Client: Which surface of this Serratia toxin does my nanobody cover?

Target: MKQTEMPAFRLTPQAQQDLLAIRHFTIEHWGQAQSRRYLEQLREVMQHLADMPEAGKAHFHDLGEEIRSFPYASHRIYYRSRPAGITVLAILHQAMVPHRHLEQQL

Starting nanobody: EVQLLESGGGEVQPGGSLRLSCAASGFTFSSYPMHWYRQAPGKQREWVSTIITSGLPLYAESVKGRFTISRDNAKNTLYLQMSSLRAEDTAVYYCARSPEYPRVLDVWGQGTLVTVKP

In silico complex, binder last:
Amino acid sequence: MKQTEMPAFRLTPQAQQDLLAIRHFTIEHWGQAQSRRYLEQLREVMQHLADMPEAGKAHFHDLGEEIRSFPYASHRIYYRSRPAGITVLAILHQAMVPHRHLEQQL
Amino acid sequence: EVQLLESGGGEVQPGGSLRLSCAASGFTFSSYPMHWYRQAPGKQREWVSTIITSGLPLYAESVKGRFTISRDNAKNTLYLQMSSLRAEDTAVYYCARSPEYPRVLDVWGQGTLVTVKP
Repeated sequence: MKQTEMPAFRLTPQAQQDLLAIRHFTIEHWGQAQSRRYLEQLREVMQHLADMPEAGKAHFHDLGEEIRSFPYASHRIYYRSRPAGITVLAILHQAMVPHRHLEQQL
Repeated sequence: EVQLLESGGGEVQPGGSLRLSCAASGFTFSSYPMHWYRQAPGKQREWVSTIITSGLPLYAESVKGRFTISRDNAKNTLYLQMSSLRAEDTAVYYCARSPEYPRVLDVWGQGTLVTVKP
């Protein structure tokens, strides 16, 4: 990289799909301005987690990978640490996170 | 010359409330994310809450719904309104500053003690 190395978040394909779904839902129900505002807030939260990965709640994982989650508004962000930030695994609506579906997506 | 000075700690019964303040000086307060941390006896310092320059508040899950972070940029003051206090909230509470990017803590206050009596 040409620039100073800094903590960053990266999105899995599933997390990218989750953000697109959130964008579509929020545009449809709240309009483009509010959708943009909410997505900007989610990006700020993900950057915060990249800077402070310990901010989220730890979950035990069988393969020795530590998965963390952090709630924001109606959603919960699932991620794991990286040497220089985090990888965002999923962004799920809190009311739609049954244990079985979460395990299947992770 | 950058200083952060906490106040508002004390003793409270379970279920009680306290408001912590952090007076900032020596820098442009509104340009910095501000944070609350706490440290219970014999434990590592743990993150409690952050308010970023846009005013977006973030909370550790253990305090969400009970604590409210806020800032008054005109008074250069950071606040933590604590309610529904529990024994596990007993700790020394610190305010801290970070740059906007990267958010690595660079200035800490002296701390203020909160004791939740059984």

Consultant: A largely helical face around target E44, H48 and D51, plus the neighboring strand carrying F70 and Y72. Numbering is sequential along each chain, with no antibody scheme. Nothing here is measured; every structure and every effect on binding is a prediction.

Client: Is binding better after T50I/Y59F/Y101R/R103W, or not?

Consultant: It's predicted to be worse. In the start, binder T50, Y101 and R103 rest against target H48, M6 and D51 respectively, while Y59 grazes target F70. The mutant has no reliable placement, and no single swap can be blamed.

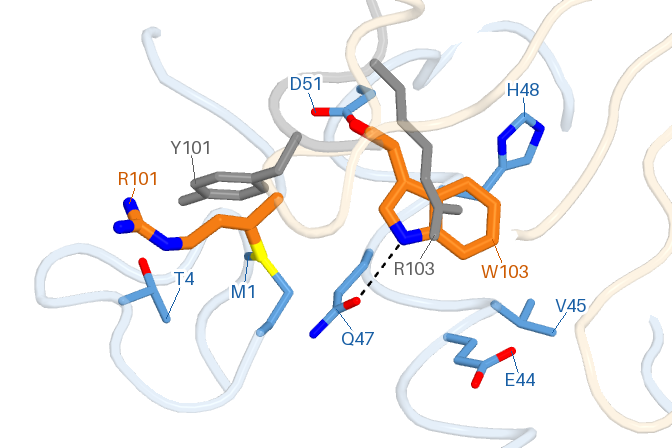
R103W and Y101R, with old side chains gray, new ones orange, and target residues including Q47, H48 and D51 blue. The close-ups each come from a single predicted structure, whose polar contacts are dashed; the text goes by what most predictions agree on, which may be fewer bonds.

Client: Which binds more strongly, I52V/L56F/L58D/R103G or the start?

Consultant: The start, by prediction. Its I52 meets target E44, its L56 and L58 cover the aromatic patch, and its R103 meets target D51. The mutant's position is uncertain. Burying aspartate against rings may be costly, but that swap isn't isolated.

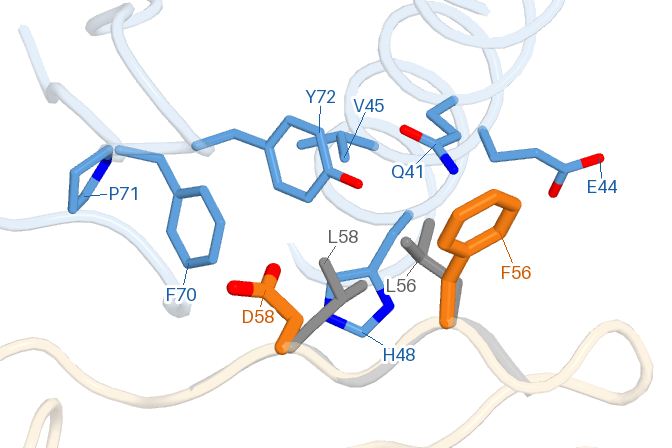
L58D and L56F overlaid on the earlier pose, near target H48, F70 and Y72.

Client: Is R103H affinity-enhancing, affinity-reducing or neutral?

Consultant: Affinity-reducing, as modelled, with no dependable pose. Histidine is shorter and mostly uncharged, so it may suit the acidic target D51 less well than arginine does.

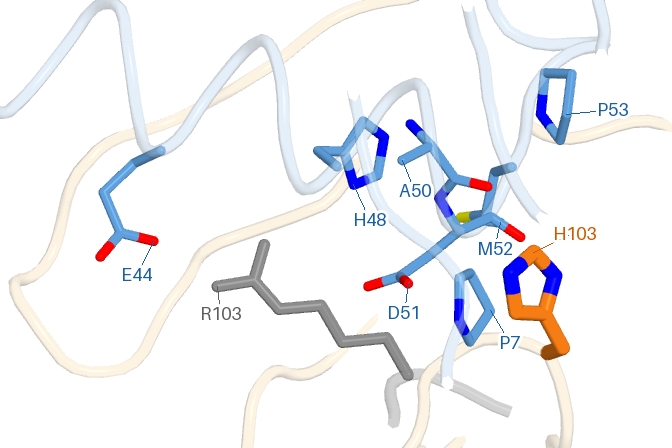
R103H overlaid near target D51, M52 and P53.

Client: Does L56K/Y101E/P102Y/R103Q improve binding?

Consultant: No, predicted binding weakens. The swaps alter side chains touching target Y72, M6, P7 (lightly) and D51, and no clear interface replaces them. Several charges change together, obscuring the cause.

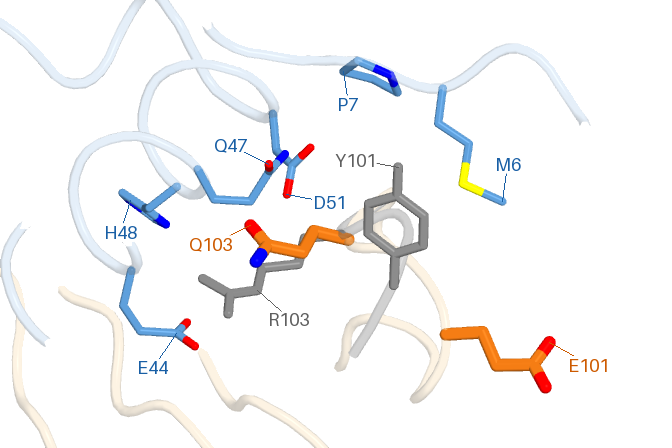
R103Q and Y101E overlaid near target M6, P7 and D51.

Client: Is binding better after R103S alone?

Consultant: No, it's computed to be worse, so the start remains the working design. The mutant's placement is unresolved; serine probably lacks the reach and charge to engage target D51.

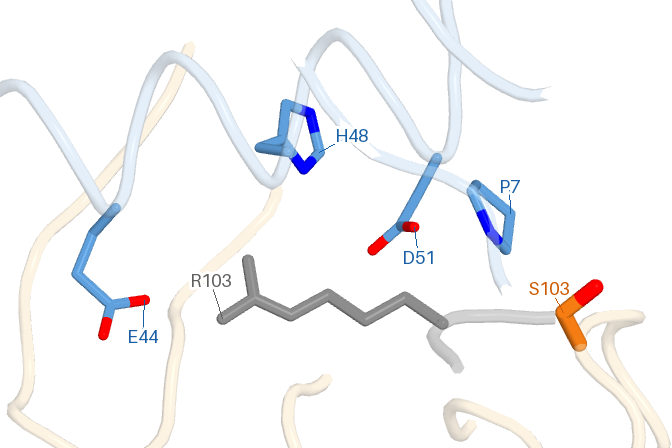
R103S overlaid near target P7 and D51.

Client: How does I52R rank against the working design?

Consultant: The mutant is predicted to bind more strongly. Isoleucine only leans on target E44. Arginine keeps that contact, lies against target H48 and forms salt bridges with both E44 and D51, a plausible source of the gain. Binder L56 also picks up target E44. I52R carries forward.

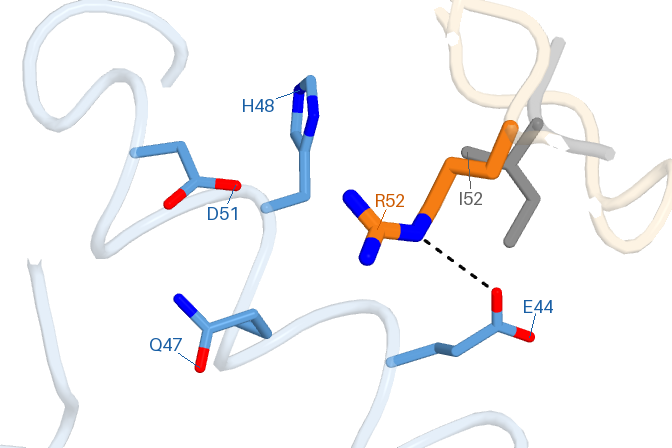
I52R with target E44, Q47, H48 and D51.

Client: How would you classify S54R?

Consultant: Strongly affinity-reducing, in the prediction. Binder S54 hydrogen-bonds to target E44, and the mutant has no trustworthy pose. Arginine's charge looks suitable, but it may be too bulky or repel the binder's nearby R52.

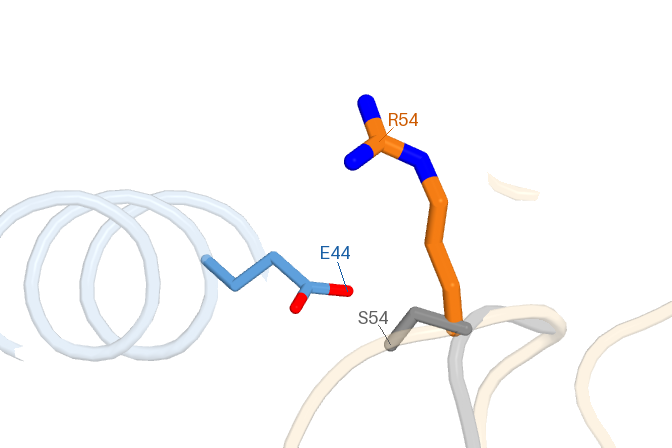
S54R overlaid near target E44.

Client: Does S54H/L56M/P102N/R103S improve binding?

Consultant: No, expected binding is far worse. In the working design, S54 and L56 engage target E44, P102 touches target K2, and R103 now has no consistent partner. The mutant can't be placed reliably. Losing the serine's hydrogen bond is one possible cause among several.

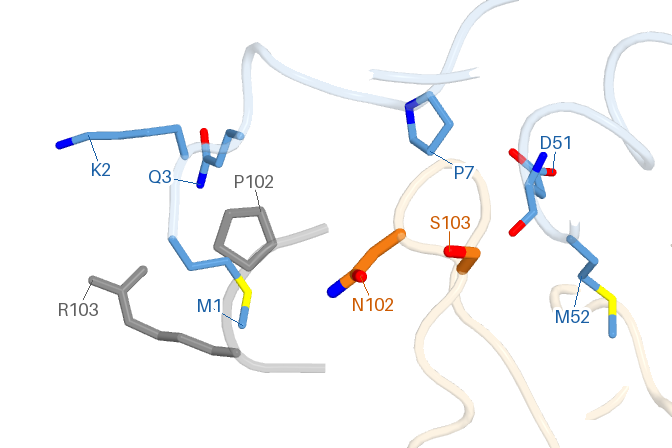
R103S and P102N overlaid near target K2, P7 and D51.

Client: Is binding better with L56N?

Consultant: No, it's predicted to be much worse. Leucine lies against target E44 and Y72, whereas asparagine yields no settled arrangement. A small polar amide is probably a poor substitute for hydrocarbon beside that ring.

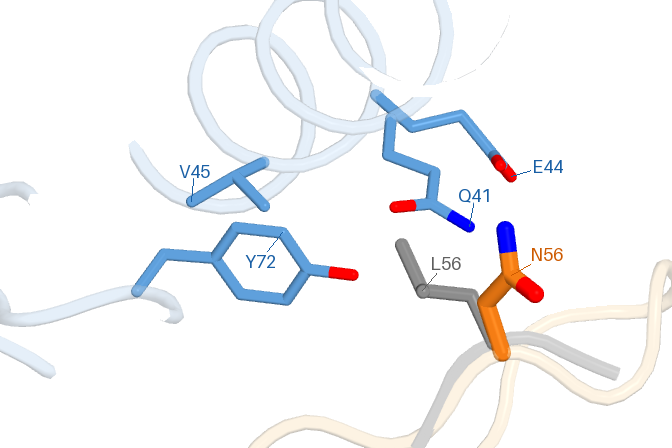
L56N overlaid near target Q41, E44 and Y72.

Client: Which is stronger, Y101W or the working design?

Consultant: The working design, by a wide predicted margin. Binder Y101 merely brushes target Q3, and the mutant's pose is uncertain, so the contacts don't explain this loss.

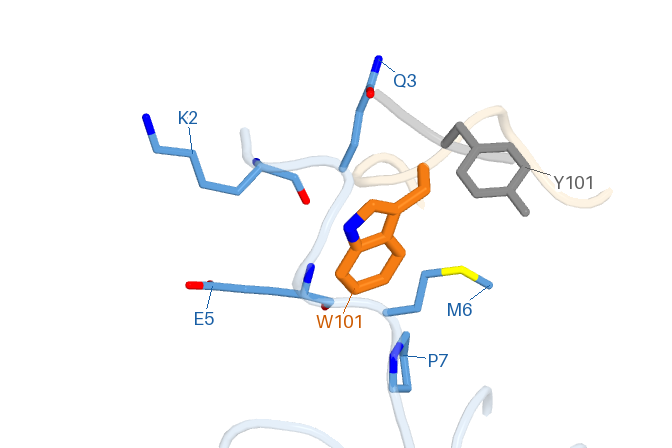
Y101W overlaid near target Q3, M6 and P7.

Client: Is Y101D enhancing, reducing or neutral?

Consultant: It sharply reduces computed affinity. Again a light touch on target Q3 gives way to an unresolved interface. Negative charge may be unwelcome, but that can't explain the loss with neutral tryptophan.

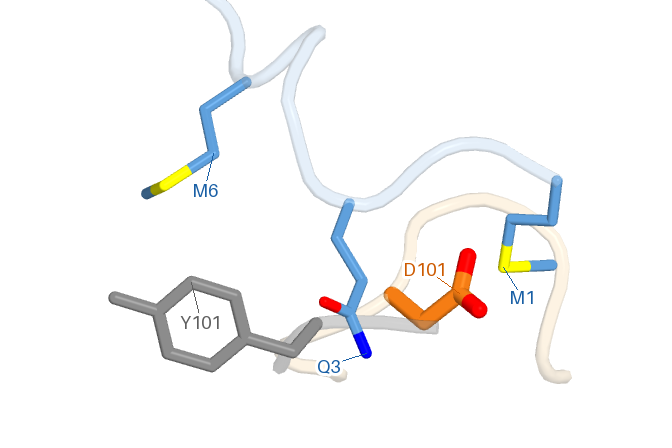
Y101D overlaid near target M1, Q3 and M6.

Client: Does L56K help binding?

Consultant: No, modelled binding falls steeply. Leucine's packing against target E44 and Y72 has no clear replacement. Since both asparagine and lysine lose, this spot seems to need nonpolar surface despite the nearby acid.

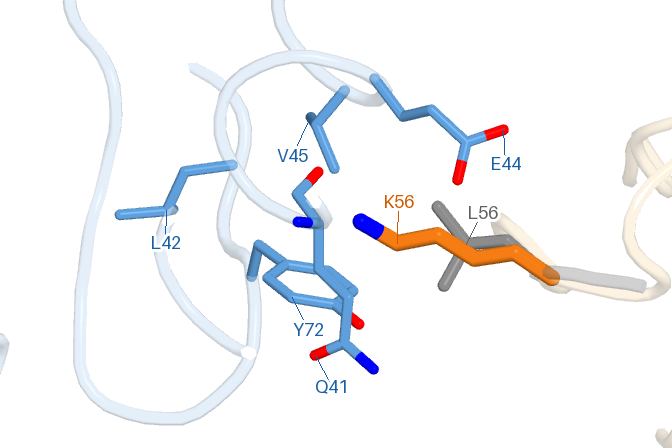
L56K overlaid near target E44, V45 and Y72.

Client: Is binding better after R52Y/S54V/L58W/P102T?

Consultant: No, the prediction is far worse, with no convincing pose. Tyrosine can't make binder R52's salt bridges, and valine can't make S54's hydrogen bond. Tryptophan may crowd target H48 and F70, and the proline touching target K2 goes too. Their effects can't be separated.

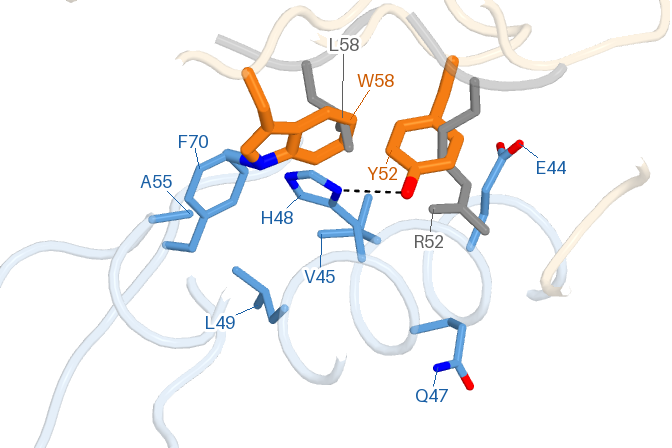
L58W and R52Y with target E44, H48 and F70.

Client: Rank P33H against the working design.

Consultant: The mutant appears stronger in the prediction. Neither proline nor histidine at this CDR1 position holds a steady contact with the target, so the contacts leave the gain unexplained. The working design becomes P33H/I52R.

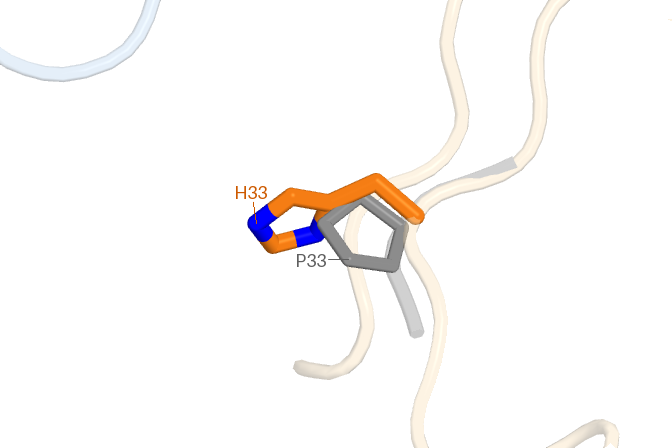
P33H, with no target residue close enough to draw.

Client: How would you classify T53S/L58I/Y101R/P102S?

Consultant: Affinity-enhancing, as computed, and all four swaps carry forward. In CDR2, position 53 still has no steady partner, while I58 keeps target H48 and F70 and trades Y72 for V45, a nonpolar neighbor suited to its branched chain. Binder L56 also leaves target Y72 and gains Q41.

In CDR3, Y101's hydrogen bond to the backbone of target T4 gives way to one from R101 to the backbone of target P7, and the long arginine lies along target M6 and Q47. Binder S102 skims target P7 and D51, where proline has no lasting contact. Binder R103 gains packing on target P53 and a hydrogen bond to the backbone of target A50. The loop may be better seated, but no one swap earns the credit.

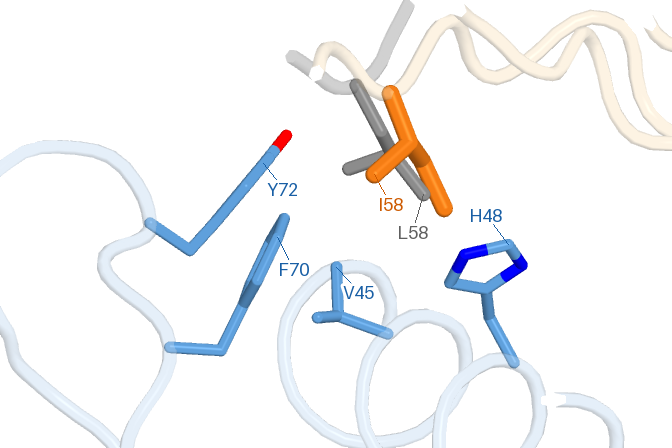
L58I with target V45, H48, F70 and Y72.

Client: Does S102D improve binding?

Consultant: No, it's expected to weaken it. Serine's light contacts with target P7 and D51 disappear. Binder R101 also loses target P7 and Q47, and binder R103 loses target P53. Repulsion between aspartate and target D51 may shift the loop.

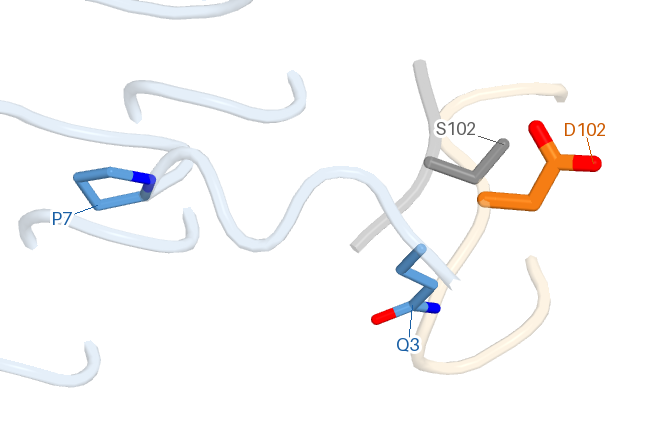
S102D with target Q3 and P7.

Client: Is binding better after S54D, or not?

Consultant: It's predicted to be far worse. Serine's hydrogen bond to target E44 gives way to an uncertain pose. Like charges could repel, but arginine loses here too, suggesting that the small hydroxyl is what fits.

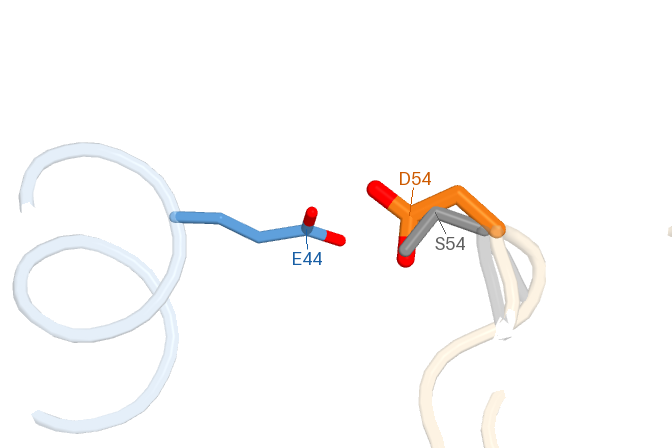
S54D overlaid near target E44.

Client: Which design comes out best overall?

Consultant: P33H/I52R/T53S/L58I/Y101R/P102S, predicted to bind far better than the start, with a confidently modelled interface.

Its sequence: EVQLLESGGGEVQPGGSLRLSCAASGFTFSSYHMHWYRQAPGKQREWVSTIRSSGLPIYAESVKGRFTISRDNAKNTLYLQMSSLRAEDTAVYYCARSPERSRVLDVWGQGTLVTVKP

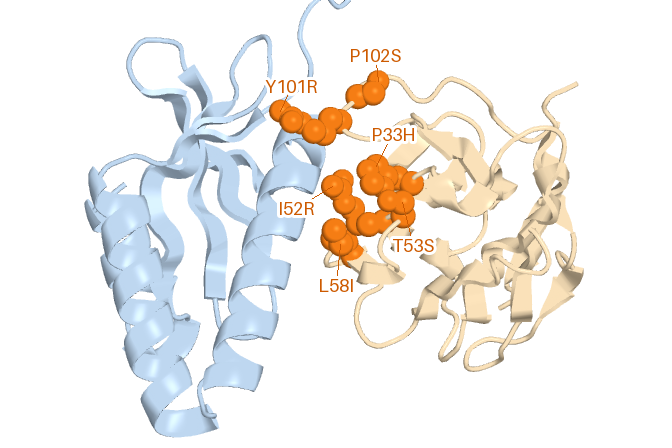
The final complex, with the target pale blue, the binder pale orange and side chains that differ from the start as orange spheres.

Client: What does this target want from a binder?

Consultant: The predictions favor a CDR2 that combines charge with nonpolar packing: arginine at 52 bridging target E44 and D51, a small serine at 54 bonding to E44, leucine at 56 against the helix, and isoleucine at 58 over target V45, H48 and F70. Binder W47 and T50 also cover target H48, and binder E61 pairs with target R76, though no single swap tests those three.

In CDR3, they favor arginines at 101 and 103 reaching the target's backbone, with serine between them, although R101 and S102 are supported only as part of a group. Histidine at 33 helps for unclear reasons. They argue against arginine or aspartate at 54, asparagine or lysine at 56, tryptophan or aspartate at 101, aspartate at 102, and shortening the arginine at 103.